Nanobody variants against a Paenibacillus DUF1878 family protein

The target is a DUF1878 family protein from Paenibacillus: MIILTESLEEKVQRLELYVSLLRQITLEPEQYRLWDWIIANGLNEKQFNEIKNVLKKYVMSLKQETNIPTFDDISTELIQVLSPNEYIANPRGVFQLLRNAVKMAPYQSLQYYLNHTQE

The starting nanobody, numbered sequentially rather than by an antibody scheme: QVQLQESGGGLVQAGGSLRLSCAASGSISSFLSVGWYRQAPGKEREFVAAIFKSGNTTFRDSVKGRFTISRDNAKNTVYLQMNSLKPEDTAVYYCAAFDSYSSDSTTYWGQGTQVTVSS

Predicted structure:
């Protein structure tokens, strides 16, 4: 049983986020597959923002020629964001997140991590 | 079909140490990652630590610096060294292994080993 409680204000914020994302999915479903994945897994607005921040960080890191982070590094960060959801807070859940993310224009370069899970 | 068996759990005083083992019935060198999860009574199973095929490791924030994870491919065993144990570390600890991150993959789980940390 999940003991995490969501306040009424937090629930309204989550629902407002979902309405916004569903409008984008309806217009361009292939281009917003990550939004669908977020809704399907019941993620809240804080997790949504943190995922975007982590993905943007790693997109920027791939533009550098030294100390390029690995799949293990992005997994480490995303597992923390996805916790405590046991079904997705693991490297397989991260891989599925990335598979949906790379279909979206800002995150296309993260394909690198799907191709390099074994270093 | 690979089977995982945890061992090394027990009763320990706060501040003490335990070493958990996850023995696999087959080669662990082919897994993309092997991880530890824990479940306290009345709570969801949560991520603790993982070791990737690369040798990289990742940890839940609350255990960083206290826990380490290692792998012995010759013995097909992954170890979780737990130091500076606290009462909140009390849980059943499960080993999980991933041989693929695709949606069709099978997650291999052990049966769990009890860790109890007395105050």
């Amino acid at each position: 049983m999940i003991i995490l409680t969501e306040s009424l204000e937090e629930k309204v914020q989550r629902l407002e986020l979902y309405v916004s994302l569903l409008r984008q999915i309806t217009l361009e479903p292939e281009q917003y597959r990550l939004w669908d994945w977020i809704i399907a897994n019941g993620l809240n607005e804080k997790q949504f923002n943190e995922i975007k921040n982590v993905l943007k960080k790693y997109v920027m890191s791939l533009k550098q020629e030294t100390n390029i982070p690995t799949f293990d590094d992005i997994s480490t960060e995303l597992i923390q964001v996805l916790s405590p959801n046991e079904y997705i807070a693991n490297p397989r859940g991260v891989f599925q997140l990335l598979r949906n993310a790379v279909k979206m224009a800002p995150y296309q370069s993260l394909q690198y991590y799907l191709n390099h899970t074994q270093e | 079909q690979v089977q995982l068996q945890e061992s090394g759990g027990g009763l320990v005083q706060a501040g003490g140490s335990l070493r958990l083992s996850c023995a696999a019935s087959g080669s662990i060198s082919s897994f993309l990652s092997v991880g530890w999860y824990r479940q306290a009574p009345g709570k969801e199973r949560e991520f603790v630590a993982a070791i990737f095929k690369s040798g990289n490791t990742t940890f839940r924030d609350s255990v960083k610096g206290r826990f380490t994870i290692s792998r012995d491919n010759a013995k097909n065993t992954v170890y979780l060294q737990m130091n500076s144990l606290k009462p909140e570390d009390t849980a059943v600890y499960y080993c999980a292994a991933f041989d693929s991150y695709s949606s069709d993959s099978t997650t291999y789980w052990g049966q769990g080993t009890q860790v109890t940390v007395s105050s």

All structures and changes in binding described here come from prediction, not from experiment.

The first mutant changes the binder's lysine 53 to leucine in CDR2 and tyrosine 101 to histidine in CDR3, and it is predicted to bind more weakly than the start. It gives up a positive charge in one loop and takes a smaller polar ring in the other. Neither protein can be placed reliably on the target, so contacts offer no explanation. The start remains the incumbent, the best design so far and the parent of the next mutant.

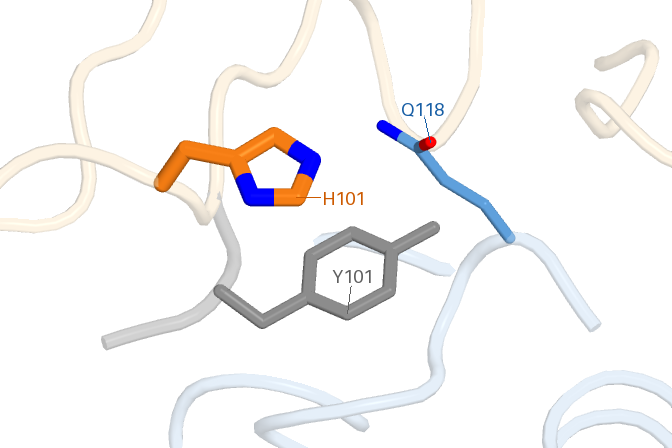
Tyrosine 101 to histidine near target Gln118, with the old binder laid onto the new pose, the old side chain gray, the new one orange and the target blue. These views use one predicted model apiece and draw its polar contacts as dashes; the discussion ignores those that don't recur across predictions.

Phenylalanine 52 to leucine in CDR2, together with tyrosine 101 to serine, is predicted to be harmful. Each substitution removes an aromatic ring, but with no dependable model of either complex, the cost cannot be traced to one of them.

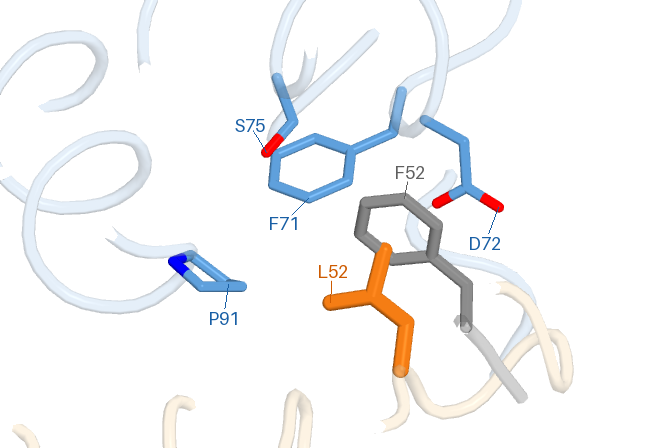
Phenylalanine 52 to leucine, with target Phe71, Asp72, Ser75 and Pro91.

Tyrosine 101 to asparagine, made alone, also weakens predicted binding. The binding geometry is still uncertain, but this time the loss belongs to position 101, where a small polar amide appears to be a poor replacement for a ring.

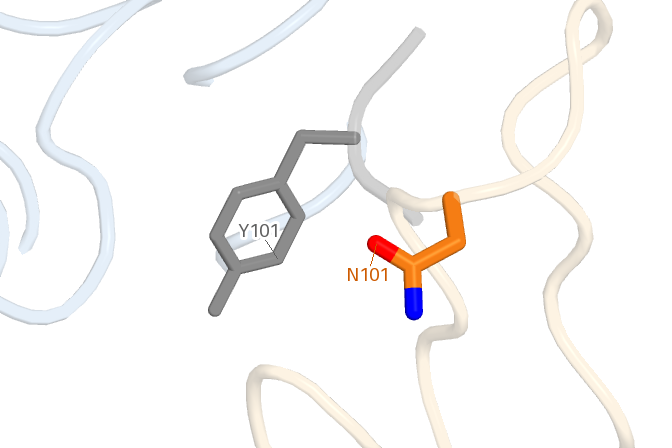
Tyrosine 101 to asparagine, with the old binder laid onto the new pose and no target residue close enough to draw.

The next mutant combines tyrosine 101 to phenylalanine with serine 103 to aspartate, both in CDR3, and is predicted to bind far more tightly. The nanobody now settles into a defined position. Its Phe101 rests against target Phe71, Pro91, Arg92, Phe95 and Thr117, and its Asp103 forms a salt bridge with target Arg99. The ring's surroundings are largely nonpolar, and they plausibly suit phenylalanine because burying tyrosine's hydroxyl without a partner is costly. The new charge pair could also contribute, so neither substitution gets sole credit. Both are carried forward in the new incumbent.

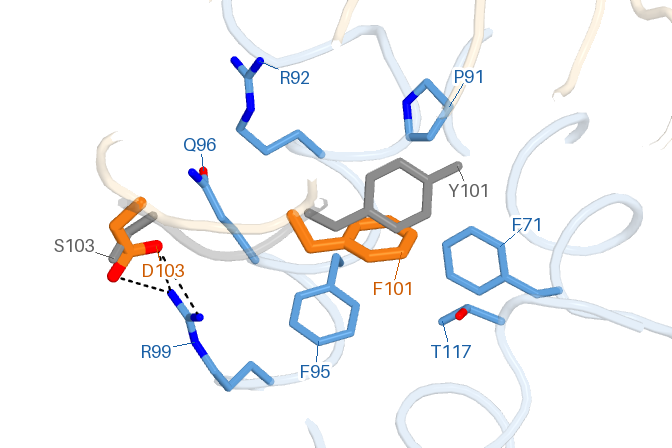
Tyrosine 101 to phenylalanine and serine 103 to aspartate, with target Phe71, Pro91, Arg92, Phe95 and Arg99.

Serine 105 to aspartate, further along CDR3, is predicted to be very harmful. The binder's Ser105 makes a hydrogen bond to target Arg92, whereas the mutant has no reliable placement. An acid beside an arginine looks attractive, but a carboxylate is larger than a hydroxyl and cannot donate a hydrogen bond. It may also be repelled by the binder's own Asp103 and Asp104.

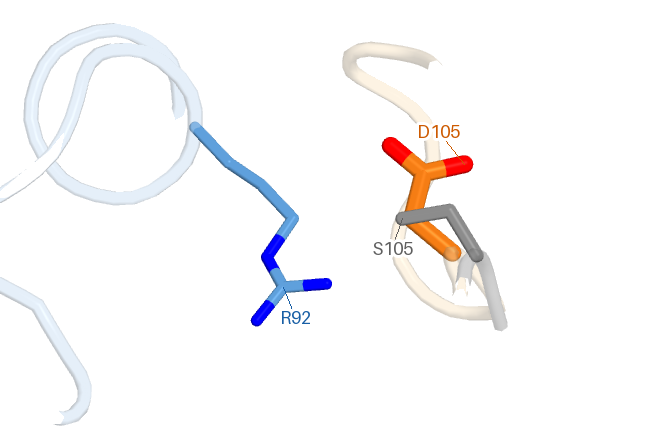
Serine 105 to aspartate, beside target Arg92.

With aspartate 99 to leucine in CDR3, the nanobody is predicted to bind much more weakly. Its Asp99 only grazes target Arg92, which hardly explains why the whole complex becomes uncertain. A polar or acidic side chain here may help the loop hold its shape.

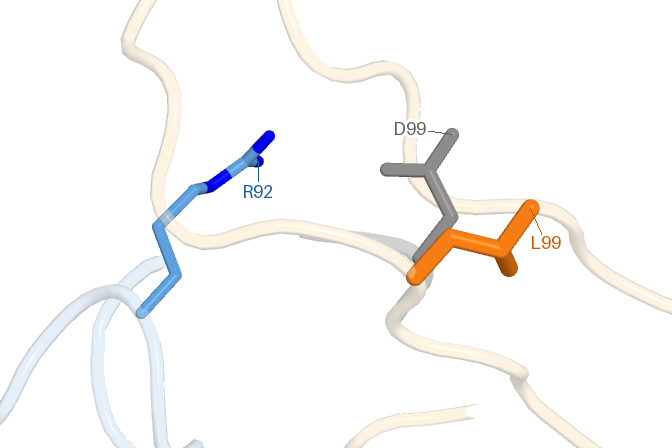
Aspartate 99 to leucine, beside target Arg92.

Changing phenylalanine 98 to histidine and phenylalanine 101 to serine brings a large predicted loss. In the incumbent's CDR3, Phe98 lies against target Asn90 and Phe101 covers the patch around target Phe71 and Phe95. The mutant cannot be docked with confidence. Lost nonpolar packing is a likely cause, though the share of each ring is unknown.

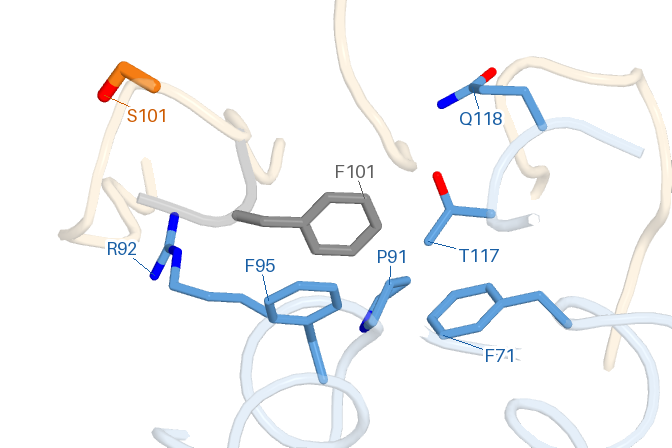
Phenylalanine 101 to serine, laid onto the incumbent's pose, with target Phe71, Pro91, Arg92, Phe95 and Thr117.

Phenylalanine 52 to arginine, paired with threonine 107 to tyrosine in CDR3, is predicted to be strongly harmful. The binder's Phe52 contacts target Asp72, Ser75, Ile79 and Pro91, and its Thr107 hydrogen bonds to target Arg92. No dependable arrangement survives the change. Arginine may put a charge too near the nonpolar isoleucine and proline, or tyrosine may hold its hydroxyl too far out to replace threonine's.

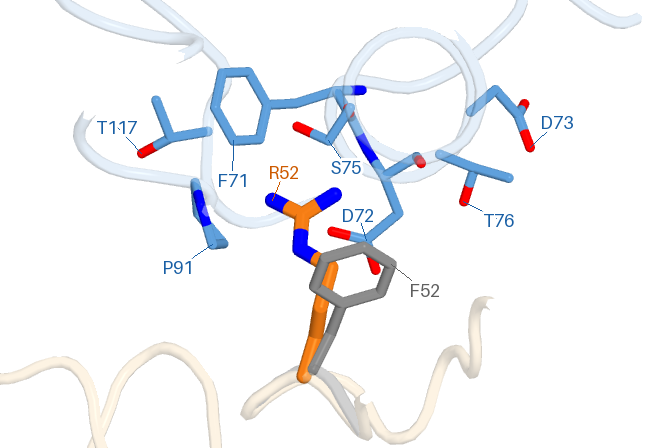
Phenylalanine 52 to arginine, laid onto the incumbent's pose, with target Asp72, Ser75, Thr76 and Pro91.

Two CDR2 substitutions, asparagine 56 to threonine and phenylalanine 59 to tyrosine, give a mutant predicted to bind more weakly. Threonine keeps asparagine's packing and hydrogen bond with target Asp72, and either ring at position 59 just brushes target Gln80. These contacts do not explain the decline. Elsewhere, the binder's Leu32 loses its contact with target Pro91, which may reflect a small shift in seating.

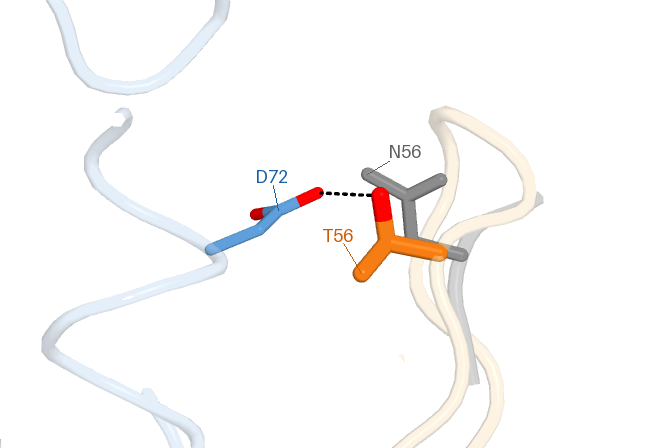
Asparagine 56 to threonine, beside target Asp72.

Phenylalanine 52 to tyrosine with aspartate 103 to leucine is predicted to do great harm. Leucine cannot make the incumbent's salt bridge to target Arg99, and tyrosine adds a hydroxyl to a ring that sits against target Ile79 and Pro91. Either could be responsible, and the mutant's placement is too uncertain to say more.

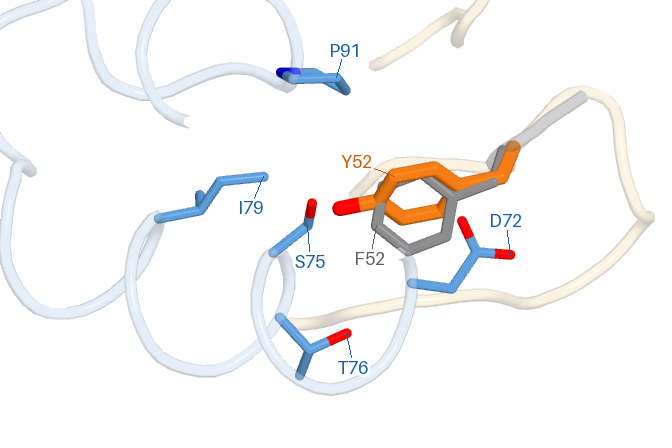
Phenylalanine 52 to tyrosine, laid onto the incumbent's pose, with target Asp72, Ser75, Ile79 and Pro91.

Phenylalanine 52 to leucine with aspartate 99 to glutamate is predicted to be helpful, and this mutant becomes the incumbent. Its Leu52 still packs against target Asp72 and Ser75 but lets go of Ile79 and Pro91, while its Glu99 has no lasting contact with the target. The gains appear in the framework, where the binder's Phe47 now lies against target Ser83 and Pro84 and makes a main-chain hydrogen bond with Pro84 in place of one to Ser83. Binder Glu44 leaves target Pro84, and binder Asn56 loses its hydrogen bond to target Asp72. The pair may let the nanobody reseat itself more favorably. The same leucine appeared earlier in a losing mutant with serine at 101, which shows why a result for a pair is no verdict on each member.

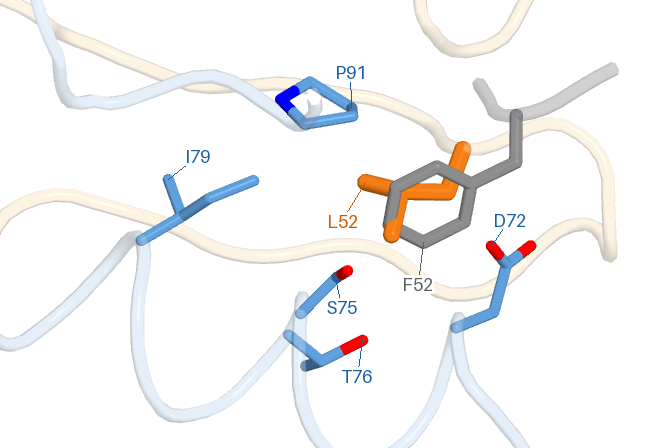
Phenylalanine 52 to leucine, with target Asp72, Ser75, Thr76, Ile79 and Pro91.

A mutant carrying threonine 58 to tyrosine in CDR2 and phenylalanine 101 to serine is predicted to bind far more weakly. The binder's Thr58 hydrogen bonds to the backbone of target Thr76 and packs against Thr76 and Ile79. The mutant sits differently, with Tyr58 bonding to target Asp72 and leaning on Ile79 and Pro91. Its Ser101 only skims target Arg99, having lost all of the ring's packing, which the tyrosine's new contacts apparently cannot offset.

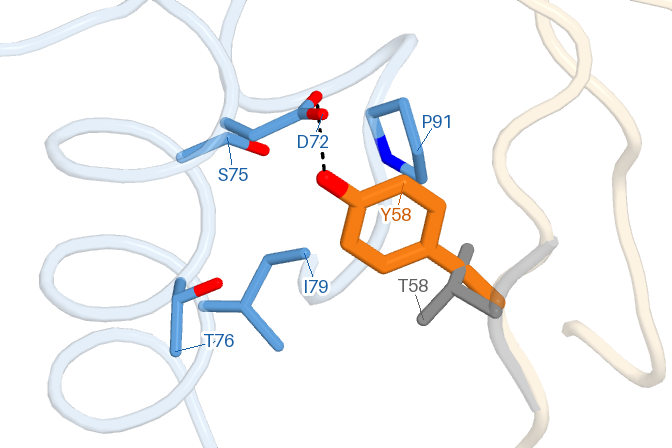
Threonine 58 to tyrosine, with the old binder laid onto the new pose, near target Asp72, Thr76, Ile79 and Pro91.

Serine 54 to aspartate in CDR2 and aspartate 104 to glutamate in CDR3 are together predicted to be very harmful. The incumbent's Ser54 nestles against target Asp72 with backbone and side-chain hydrogen bonds, and its Asp104 forms a salt bridge with target Arg92. The mutant finds no clear binding mode. Repulsion between the new Asp54 and target Asp72 is a reasonable suspect, although the longer acid at 104 may also fit poorly.

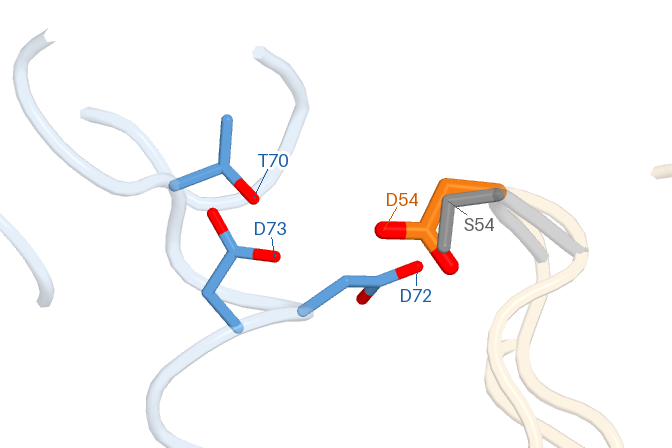
Serine 54 to aspartate, laid onto the incumbent's pose, with target Thr70, Asp72 and Asp73.

After phenylalanine 98 to glutamine and serine 100 to tryptophan, both in CDR3, predicted binding falls sharply. The incumbent uses Phe98 against target Asn90 and a backbone hydrogen bond from position 100 to target Arg92, whereas the mutant's orientation is unresolved. Glutamine lacks the ring's broad face, and tryptophan may be too bulky for the loop's conformation.

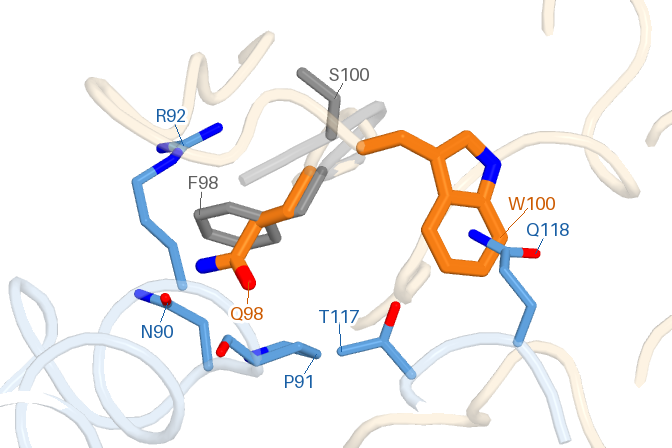
Serine 100 to tryptophan and phenylalanine 98 to glutamine, laid onto the incumbent's pose, with target Asn90, Pro91 and Arg92.

Serine 100 to threonine, on its own, is predicted to tighten binding and is carried into a new incumbent. The backbone hydrogen bond to target Arg92 persists, and the added methyl group makes no new contact. Elsewhere, binder Arg60 gains packing against target Pro84 and binder Phe98 against target Arg92, while binder Asp104 loses its salt bridge to that arginine. Threonine branches close to the backbone, so it may steady the loop without the bulk of tryptophan.

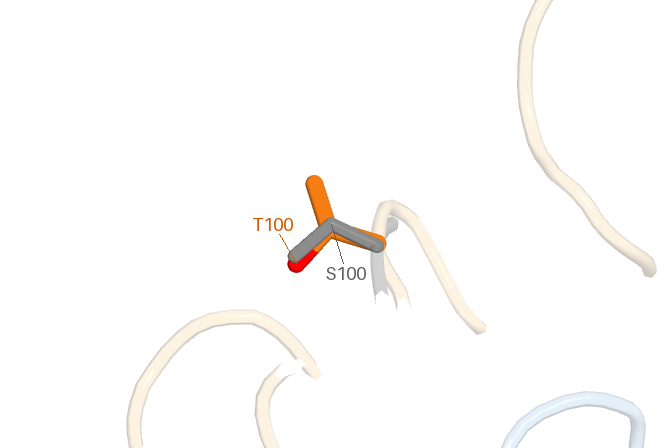
Serine 100 to threonine, with no target residue close enough to draw.

Serine 54 to tyrosine is predicted to weaken binding greatly. The nanobody adopts a different position, with Tyr54 against target Thr70, Asp72 and Gln118. A backbone hydrogen bond to Asp72 remains, but the one from serine's side chain is gone. Along with the aspartate mutant, this suggests that the site favors a small, neutral hydrogen bond donor.

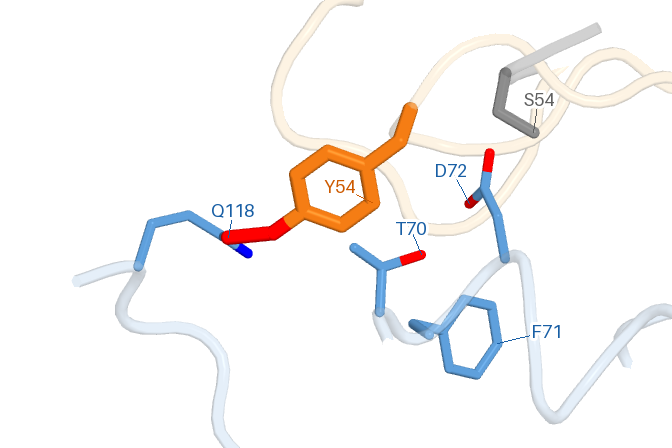
Serine 54 to tyrosine, with target Thr70, Phe71, Asp72 and Gln118.

For aspartate 103 to glutamine, the prediction is much weaker binding. In this incumbent, Asp103 no longer pairs with target Arg99 and has only a glancing contact with Arg92, yet the mutant cannot be placed reliably. Direct contacts do not account for such a loss. Longer-range attraction to the target's arginines, or an effect on loop shape, might.

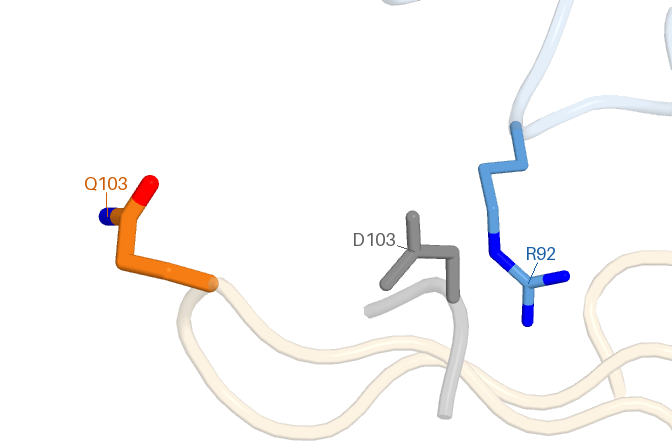
Aspartate 103 to glutamine, laid onto the incumbent's pose, beside target Arg92.

Asparagine 56 to serine with phenylalanine 101 to serine is predicted to be severely harmful. The incumbent's Asn56 now hydrogen bonds to target Asp73 and Thr76, and its Phe101 rests on target Phe71, Pro91, Phe95 and Thr117. The mutant has no trustworthy placement. Serine may be too short for the first job and too small and polar for the second. Every mutant with serine at 101 fares worse than its parent, though none tests it alone.

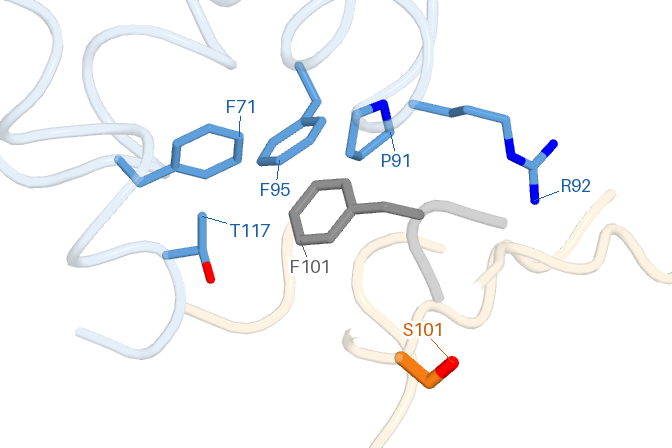
Phenylalanine 101 to serine, laid onto the incumbent's pose, with target Phe71, Pro91, Arg92, Phe95 and Thr117.

The best design overall carries phenylalanine 52 to leucine, aspartate 99 to glutamate, serine 100 to threonine, tyrosine 101 to phenylalanine and serine 103 to aspartate. It is predicted to bind far more tightly than the start, and its interface is modelled with moderate confidence.

Its sequence is: QVQLQESGGGLVQAGGSLRLSCAASGSISSFLSVGWYRQAPGKEREFVAAILKSGNTTFRDSVKGRFTISRDNAKNTVYLQMNSLKPEDTAVYYCAAFETFSDDSTTYWGQGTQVTVSS

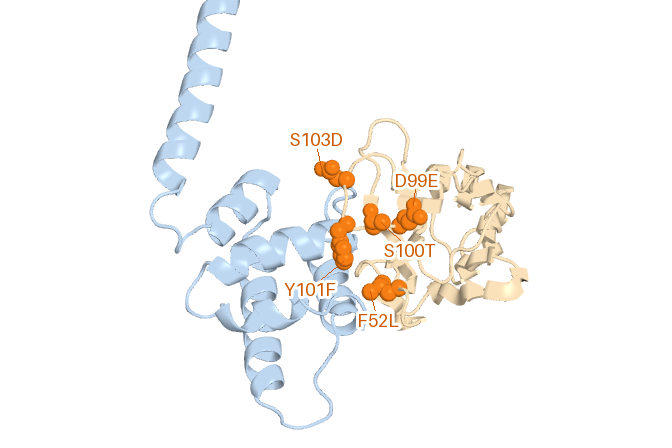
The final complex, with the target pale blue, the binder pale orange and the side chains that differ from the start as orange spheres.

Against this target, the predictions favor a nonpolar aromatic ring at binder position 101, facing target Phe71, Pro91 and Phe95. The rest of CDR3 gathers around target Arg92, with packing from Phe98, backbone hydrogen bonds from Thr100 and Ser102, and side-chain bonds from Thr106 and Thr107. Threonine is preferred to serine at 100, and acids are favored at 99 and 103 despite making little direct contact.

In CDR2, the predictions favor a nonpolar residue at 52, with leucine in the best combination, and compact polar residues (Ser54, Asn56 and Thr58) to bond with target Asp72, Asp73 and Thr76. The modelled interface also draws on the framework, with binder Phe47 against target Pro84 and salt bridges from binder Arg45 and Asp61 to target Glu86 and Lys46, respectively. Single substitutions argue against a bulky ring at 54, leucine at 99, a small polar residue at 101, a neutral amide at 103 and an extra acid at 105. Arginine or tyrosine at 52, polar replacements at 98 and tryptophan at 100 also look unfavorable, though that evidence comes only from paired substitutions.